A binder for this site on the Arm DNA-binding domain-containing protein from Sphingomonadaceae faces a mixed chemical problem. Nonpolar side chains from helices, strands and loops lie among lysines and arginine, so covering the greasy surface also means accommodating nearby positive charge.

Target sequence: MVLTDTAIRNAKPADKPYKVTDSQGLYLLVNPRGSKLWRIKYRIDGVERKLSLGAYPEITLAEARAARDVKRRSKGTPDRRRRGTPFSDNMMLVC

Starting nanobody sequence: DVQLQASGGGSVQAGGSLRLSCVASQNISSLLDIGWYRQVPGSQRERVALIDDVGTHYAGSVEGRFTISRDNAKNSIYLQMNNLKPEDSAVYYCRALRFSEYWGQGTQVTVSS

Backbone model:
Amino acid sequence: MVLTDTAIRNAKPADKPYKVTDSQGLYLLVNPRGSKLWRIKYRIDGVERKLSLGAYPEITLAEARAARDVKRRSKGTPDRRRRGTPFSDNMMLVC
Amino acid sequence: DVQLQASGGGSVQAGGSLRLSCVASQNISSLLDIGWYRQVPGSQRERVALIDDVGTHYAGSVEGRFTISRDNAKNSIYLQMNNLKPEDSAVYYCRALRFSEYWGQGTQVTVSS
Repeated sequence: MVLTDTAIRNAKPADKPYKVTDSQGLYLLVNPRGSKLWRIKYRIDGVERKLSLGAYPEITLAEARAARDVKRRSKGTPDRRRRGTPFSDNMMLVC
Repeated sequence: DVQLQASGGGSVQAGGSLRLSCVASQNISSLLDIGWYRQVPGSQRERVALIDDVGTHYAGSVEGRFTISRDNAKNSIYLQMNNLKPEDSAVYYCRALRFSEYWGQGTQVTVSS
């Protein structure tokens, strides 16, 4: 399922925190008091991790997706039995 | 729009030590990944050391000799380089992630025999 700004705005607080999922590990945590916090769920070496980005709407849906995409690329390409996976940055936009 | 300023490079004899510093223009607590990369002319940048939400990671060629750290109060990222070898000669860049990749301008490290 892919989030929309409408879905985010319509996500109402509940008695317990709950998740509204985008895709590729990005989700919004809706807290009982109404705060909406971006998180990225990913796996590294078989361990699931949850990375906090910050709050909606200060961090927009587009920015949250950008952070997810940057984080996914920074993990490198899986390489069967290669020691020291090379990481090559083709970051024209930064440099 | 995070700006990173790297410093601490220089010339040193093999076996020596250097400490690189990278100062961020904004709070580094909001950054996702922070790390050090190096580049020899004609080659791609290679990852040297990384701090992420899992922990610290090092290239095999520097493990046990280099230590990455950060100081949130000083908005600074460090690379302590010990037992330097001529193969460590390169331009060293600090790098951080948030919504994009951000790079420092680099600092030259030269290790002579």

Residues are numbered sequentially along each chain, not by an antibody scheme. All structures, and every gain, loss or lack of change described here, are computed rather than measured. Each step makes one or more swaps in the parent, the best design so far, and is compared with it.

## Step 1: L32F

L32, in the binder's CDR1, rests against target strand residues L51 and L53. With L32F, predicted affinity is much higher, and the variant becomes the parent. The nanobody settles differently: F32 keeps target L51 and reaches helix residues A67 and K71, while binder D53 loses its contact with L51. The broad ring probably spans the space between strand and helix better than leucine does.

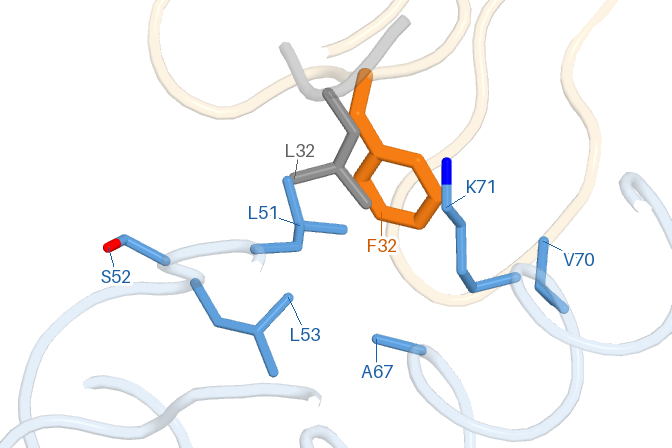
L32F near target L51, L53, A67 and K71, with the old side chain gray, the new one orange and target residues blue. Here and below, any dashes link polar atoms that lie close in one sampled model; the text counts only contacts that most of the models share.

## Step 2: F32T and F99Y

F32T replaces the ring lying against target L51, A67 and K71, and F99Y adds a hydroxyl to the CDR3 ring touching target I59 and E63. The pair underperforms badly in silico and is dropped. No reliable binding arrangement emerges. Threonine may cover too little nonpolar surface, although either swap could be responsible.

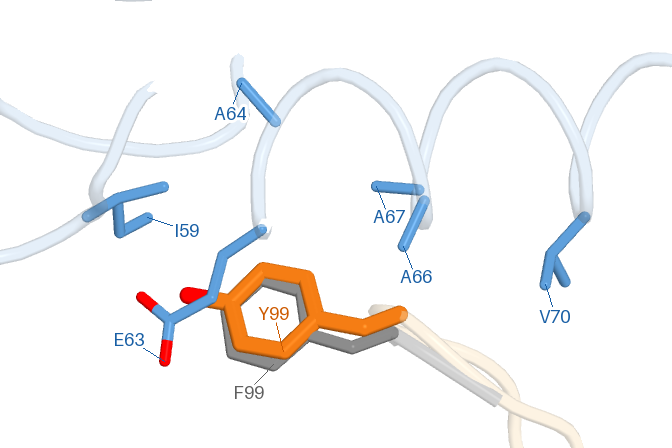
F99Y laid onto the parent's pose, near target I59, E63 and A67.

## Step 3: L97F

L97F enlarges the CDR3 residue that contacts V70 on the target helix. The swap is computed to be strongly unfavorable, so leucine stays. In a different binding orientation, F97 meets target L51, A67, V70 and K71, largely the patch that binder F32 occupies in the parent. The added ring may compete for a place already well filled.

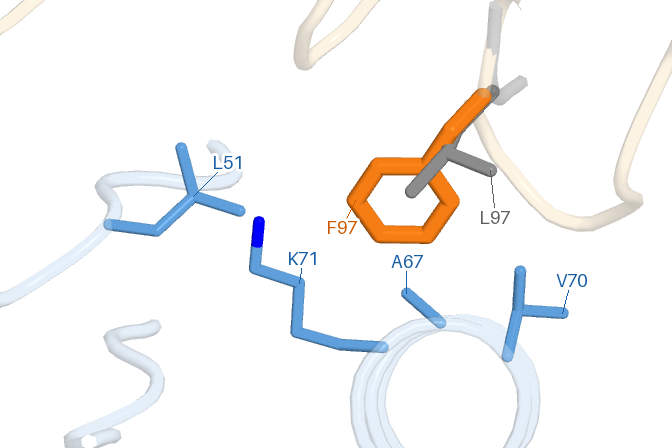
L97F near target L51, A67, V70 and K71, with the old binder laid onto the new pose.

## Step 4: R98I

R98, in CDR3, only grazes target I59, A67 and V70. With R98I, the binder is far less likely to bind, by the model, and the swap is discarded. The variant cannot be placed on the target with confidence. Such light contacts do not explain so large a loss; arginine may instead support the shape of the loop.

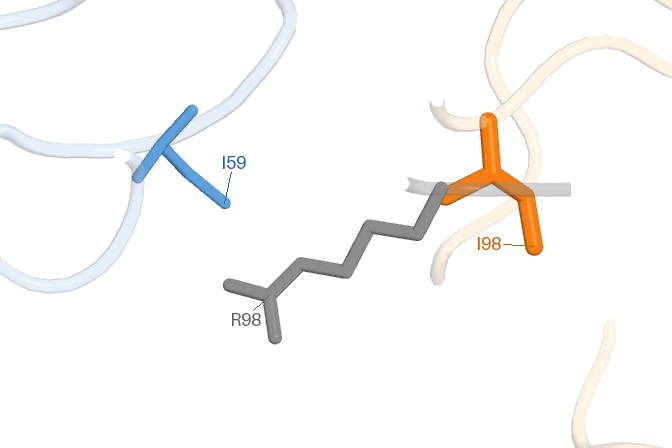
R98I beside target I59.

## Step 5: F32S

F32S exchanges the ring on target L51, A67 and K71 for a small polar group. This variant is predicted to bind much more weakly, and F32 is retained. The binder moves, and S32 holds no lasting contact with the target. Because this swap stands alone, it supports the inference that the patch needs nonpolar bulk.

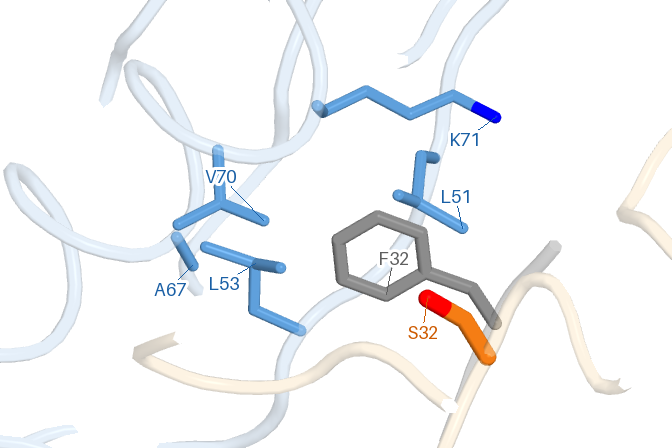
F32S near target L51, A67 and K71.

## Step 6: R98M

R98M puts a flexible, uncharged chain in place of the arginine that skims target I59, A67 and V70. Predicted affinity is much lower, leaving the parent unchanged. The nanobody docks another way, with M98 just brushing target A67. Methionine keeps much of arginine's reach, so the missing charge or hydrogen-bonding capacity may be what matters.

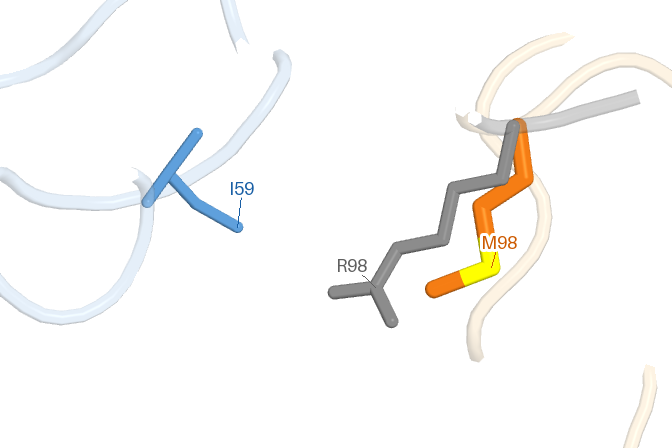
R98M beside target I59.

## Step 7: D52N and L97F

D52N neutralizes a CDR2 aspartate that forms a salt bridge with target K75, and L97F again enlarges the residue on target V70. Together they are computed to be highly unfavorable, and neither is kept. In the displaced complex, N52 has no stable partner and F97 lies against target V70 and S74. L97F is already costly alone, so the value of the lost salt bridge remains unclear.

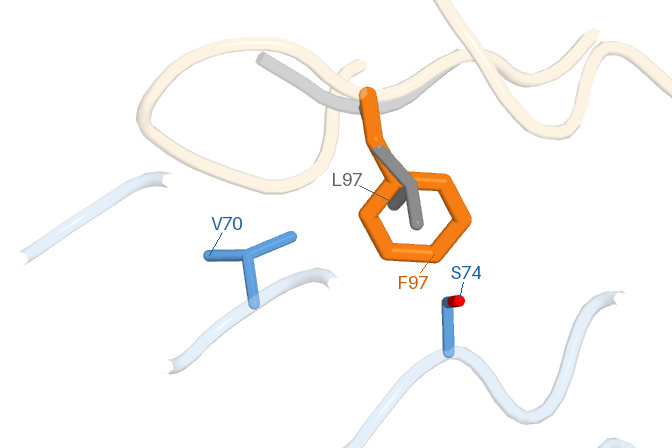
L97F near target V70 and S74.

## Step 8: H57F and F99Y

H57F changes a CDR2 residue with no persistent target contact, while F99Y alters the ring on target I59 and E63. The variant underperforms the parent in silico and is set aside. The binder adopts another orientation, where F57 meets target I44 and R49 but Y99 only skims target V70. The new contacts apparently do not compensate for those lost, though neither swap is tested alone.

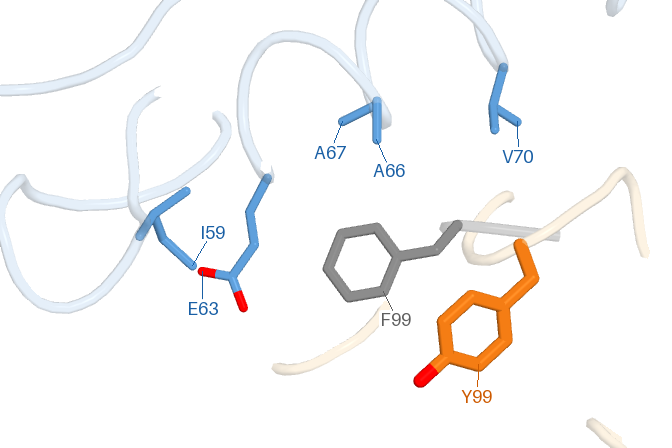
F99Y near target I59, E63 and V70.

## Step 9: F32L and D53V

F32L restores leucine at the patch formed by target L51, A67 and K71. D53V removes a CDR2 carboxylate whose residue lies against target Y42, hydrogen-bonds to it and pairs with target K71. By the model, the result is much less likely to bind, and it is not carried forward. No trustworthy complex is obtained. Reversing step 1 probably costs something, and valine can make neither polar interaction, but the two effects cannot be separated.

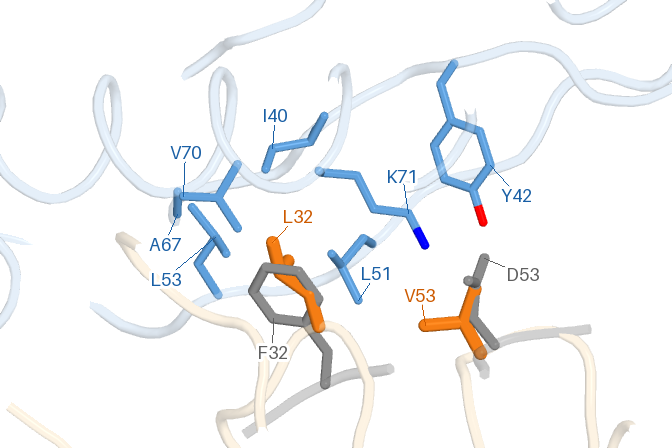
F32L and D53V laid onto the parent's pose, near target Y42, L51, A67 and K71.

## Step 10: V54E and F99R

V54E places an acid at the CDR2 position touching target R49, and F99R places a base at the position touching target I59 and E63. Predicted affinity falls steeply, so the parent stands. The model finds no convincing placement. Although each new charge seems to suit a neighbor, the gain may not repay the cost of shedding water and losing nonpolar packing.

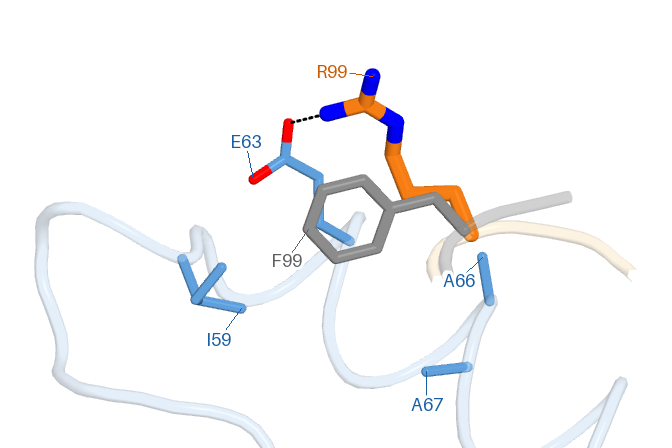
F99R near target I59, E63 and A67.

## Step 11: D33N

D33, in CDR1, forms a salt bridge with target K71 and a hydrogen bond with target S74. The D33N variant is predicted to bind more weakly, and aspartate is kept. N33 makes only glancing contact with those two residues, and as the binder moves, its V54 leaves target R49. Since the amide is almost the same size as the acid, the negative charge is the likely contributor.

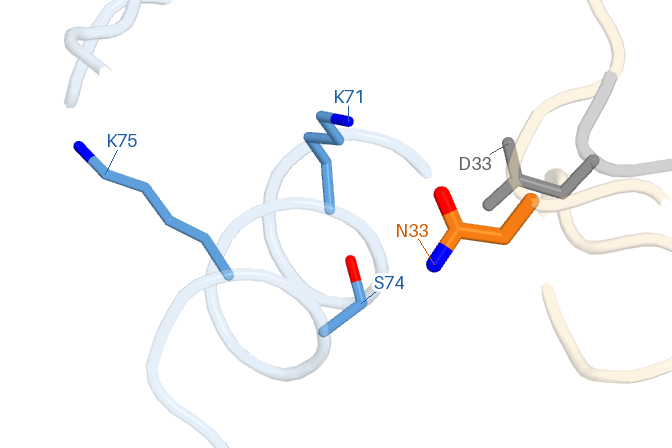
D33N near target K71, S74 and K75.

## Step 12: D52R and E101Y

D52R reverses the charge paired with target K75, and E101Y changes a CDR3 residue that has no consistent target contact. The combination falls far short of the parent in silico and is abandoned. Y101 reaches target V70, but R52 sits close to the similarly charged target K71. The repositioned binder also loses D53's packing against target Y42 and its salt bridge with K71. Repulsion is a plausible cause, though it is not isolated.

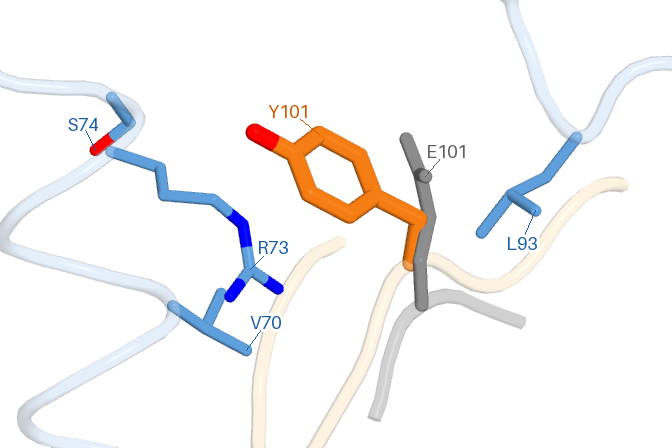
E101Y near target V70, R73 and S74.

## Step 13: D53E and Y58F

D53E lengthens the acid that engages target Y42 and K71, and Y58F removes the hydroxyl from a CDR2 ring that grazes target F87. The pair outperforms the parent in silico and replaces it. With some adjustment of the binder's position, E53 preserves the hydrogen bond and salt bridge and packs against both Y42 and L51 of the target. F58 lightly touches target P86 and F87. Glutamate's extra methylene could explain the gain, but the credit belongs to the pair.

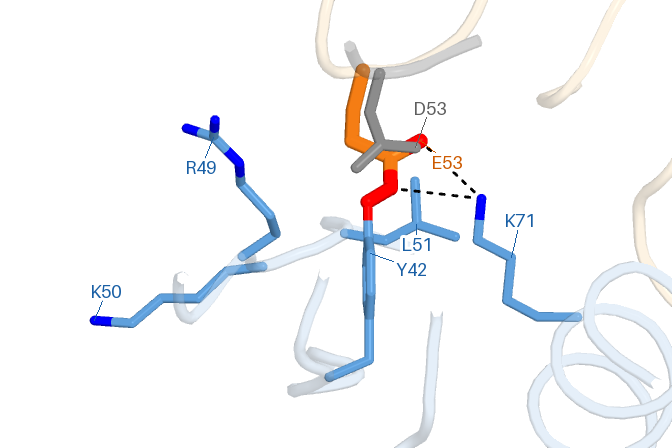
D53E near target Y42, L51 and K71.

## Step 14: L50R and R98P

L50R puts a charge at the CDR2 position resting on target F87, and R98P replaces the arginine at the fringe of target I59, A67 and V70. The swaps are computed to be very unfavorable and are both dropped. The complex has no well-defined geometry. Arginine may suit F87 less well than leucine, and proline may distort CDR3, but earlier results suggest that losing R98 could suffice.

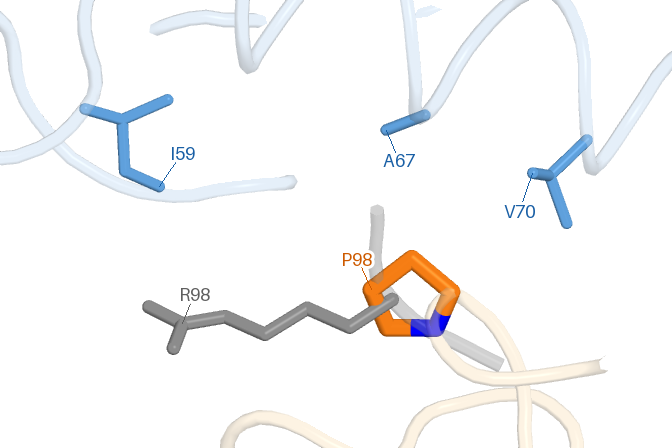
R98P laid onto the parent's pose, near target I59, A67 and V70.

## Step 15: S100A

S100A removes the hydroxyl from a CDR3 residue in marginal contact with target V70. Predicted affinity is essentially unchanged, and the parent keeps its serine. The binder moves somewhat, yet A100 brushes V70 just as lightly. The hydroxyl appears to contribute little at this edge of the interface.

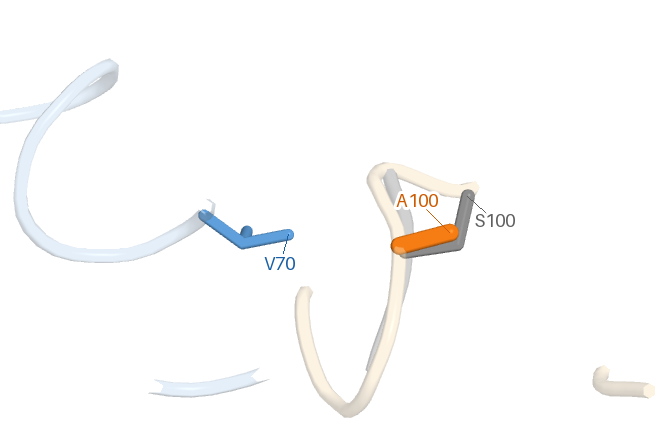
S100A beside target V70.

## Step 16: F32I and A59L

F32I substitutes a branched chain for the ring on target L51, A67 and K71, while A59L enlarges a CDR2 residue that just reaches target P86. The variant is predicted to bind far more weakly and is discarded. After the binder resettles, I32 retains only target L51, and L59 has no durable contact. Losing the link to the helix is the likelier cause, consistent with the other variants at position 32.

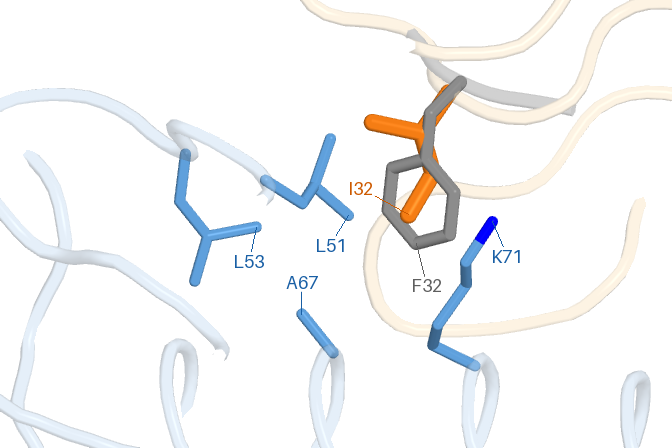
F32I near target L51, L53, A67 and K71.

## Step 17: R98S

R98S shortens the side chain that lightly meets target I59, A67 and V70. The model rates binding as far less likely, so arginine remains. No dependable arrangement is found. A small polar residue thus substitutes no better than the nonpolar ones, suggesting a role for arginine that its target contacts do not reveal.

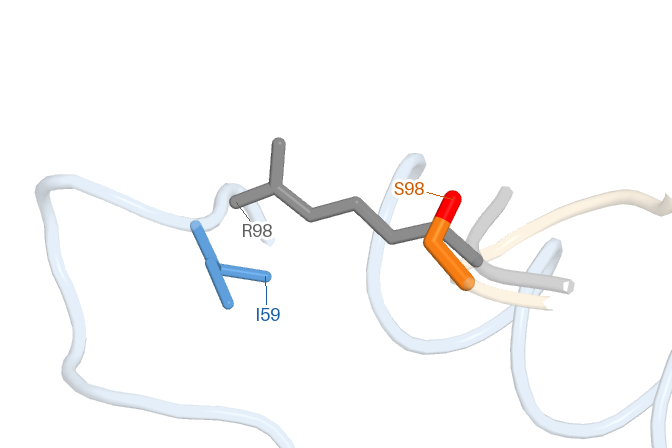
R98S laid onto the parent's pose, beside target I59.

## Step 18: F58L and A59L

F58L and A59L change neighboring CDR2 residues, the first grazing target P86 and F87 and the second grazing P86. The pair is computed to be about neutral, and the parent is retained. The binder's position changes, and neither leucine keeps a regular target contact. These peripheral contacts seem dispensable, which indirectly points to E53 in step 13 and to the loss of F32 in step 16.

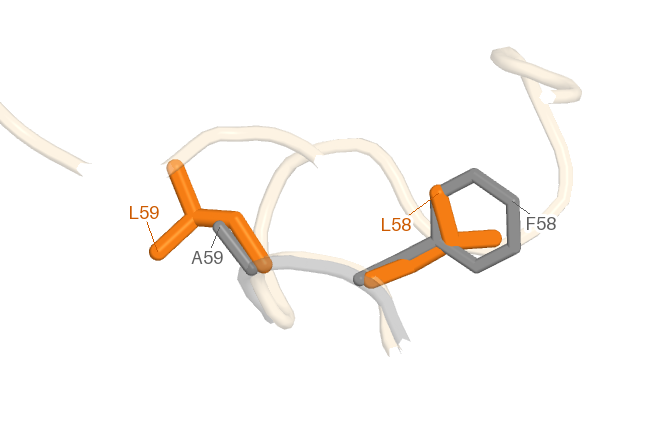
F58L and A59L with the old binder laid onto the new pose, and no target residue close enough to be drawn.

## The resulting design

The best design is the one from step 13, carrying L32F, D53E and Y58F. Its predicted affinity is much higher than that of the starting nanobody, and its interface is modelled with confidence.

Final sequence: DVQLQASGGGSVQAGGSLRLSCVASQNISSLFDIGWYRQVPGSQRERVALIDEVGTHFAGSVEGRFTISRDNAKNSIYLQMNNLKPEDSAVYYCRALRFSEYWGQGTQVTVSS

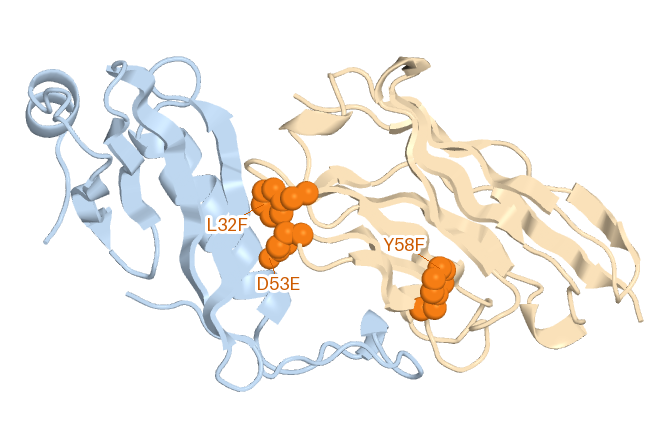
The whole final complex, with the target pale blue, the binder pale orange and the side chains that differ from the start as orange spheres.

## What the target asks of a binder

The predictions favor an aromatic ring at binder position 32, spanning target L51, A67 and K71, with acids at positions 33 and 53 pairing with that same lysine. Glutamate at 53 also hydrogen-bonds to target Y42 and reaches L51, although its advantage over aspartate is seen only alongside Y58F.

Around this center, the favored design sets binder V54 against target R49, L97 against V70, and F99 against I59 and E63. Binder R47, in the framework, joins L50 and H57 in covering target F87. Binder R98 is worth keeping despite its slight contact, whereas positions 58, 59 and 100 tolerate the modest changes tried in steps 15 and 18.

The predictions disfavor smaller side chains at 32, a neutral amide at 33, phenylalanine at 97 and every tested replacement of R98. With less certainty, since the evidence comes from paired swaps, they also argue against positive charge near target K71 and K75, removing the acid at 53, and adding charge or a hydroxyl where nonpolar side chains already pack.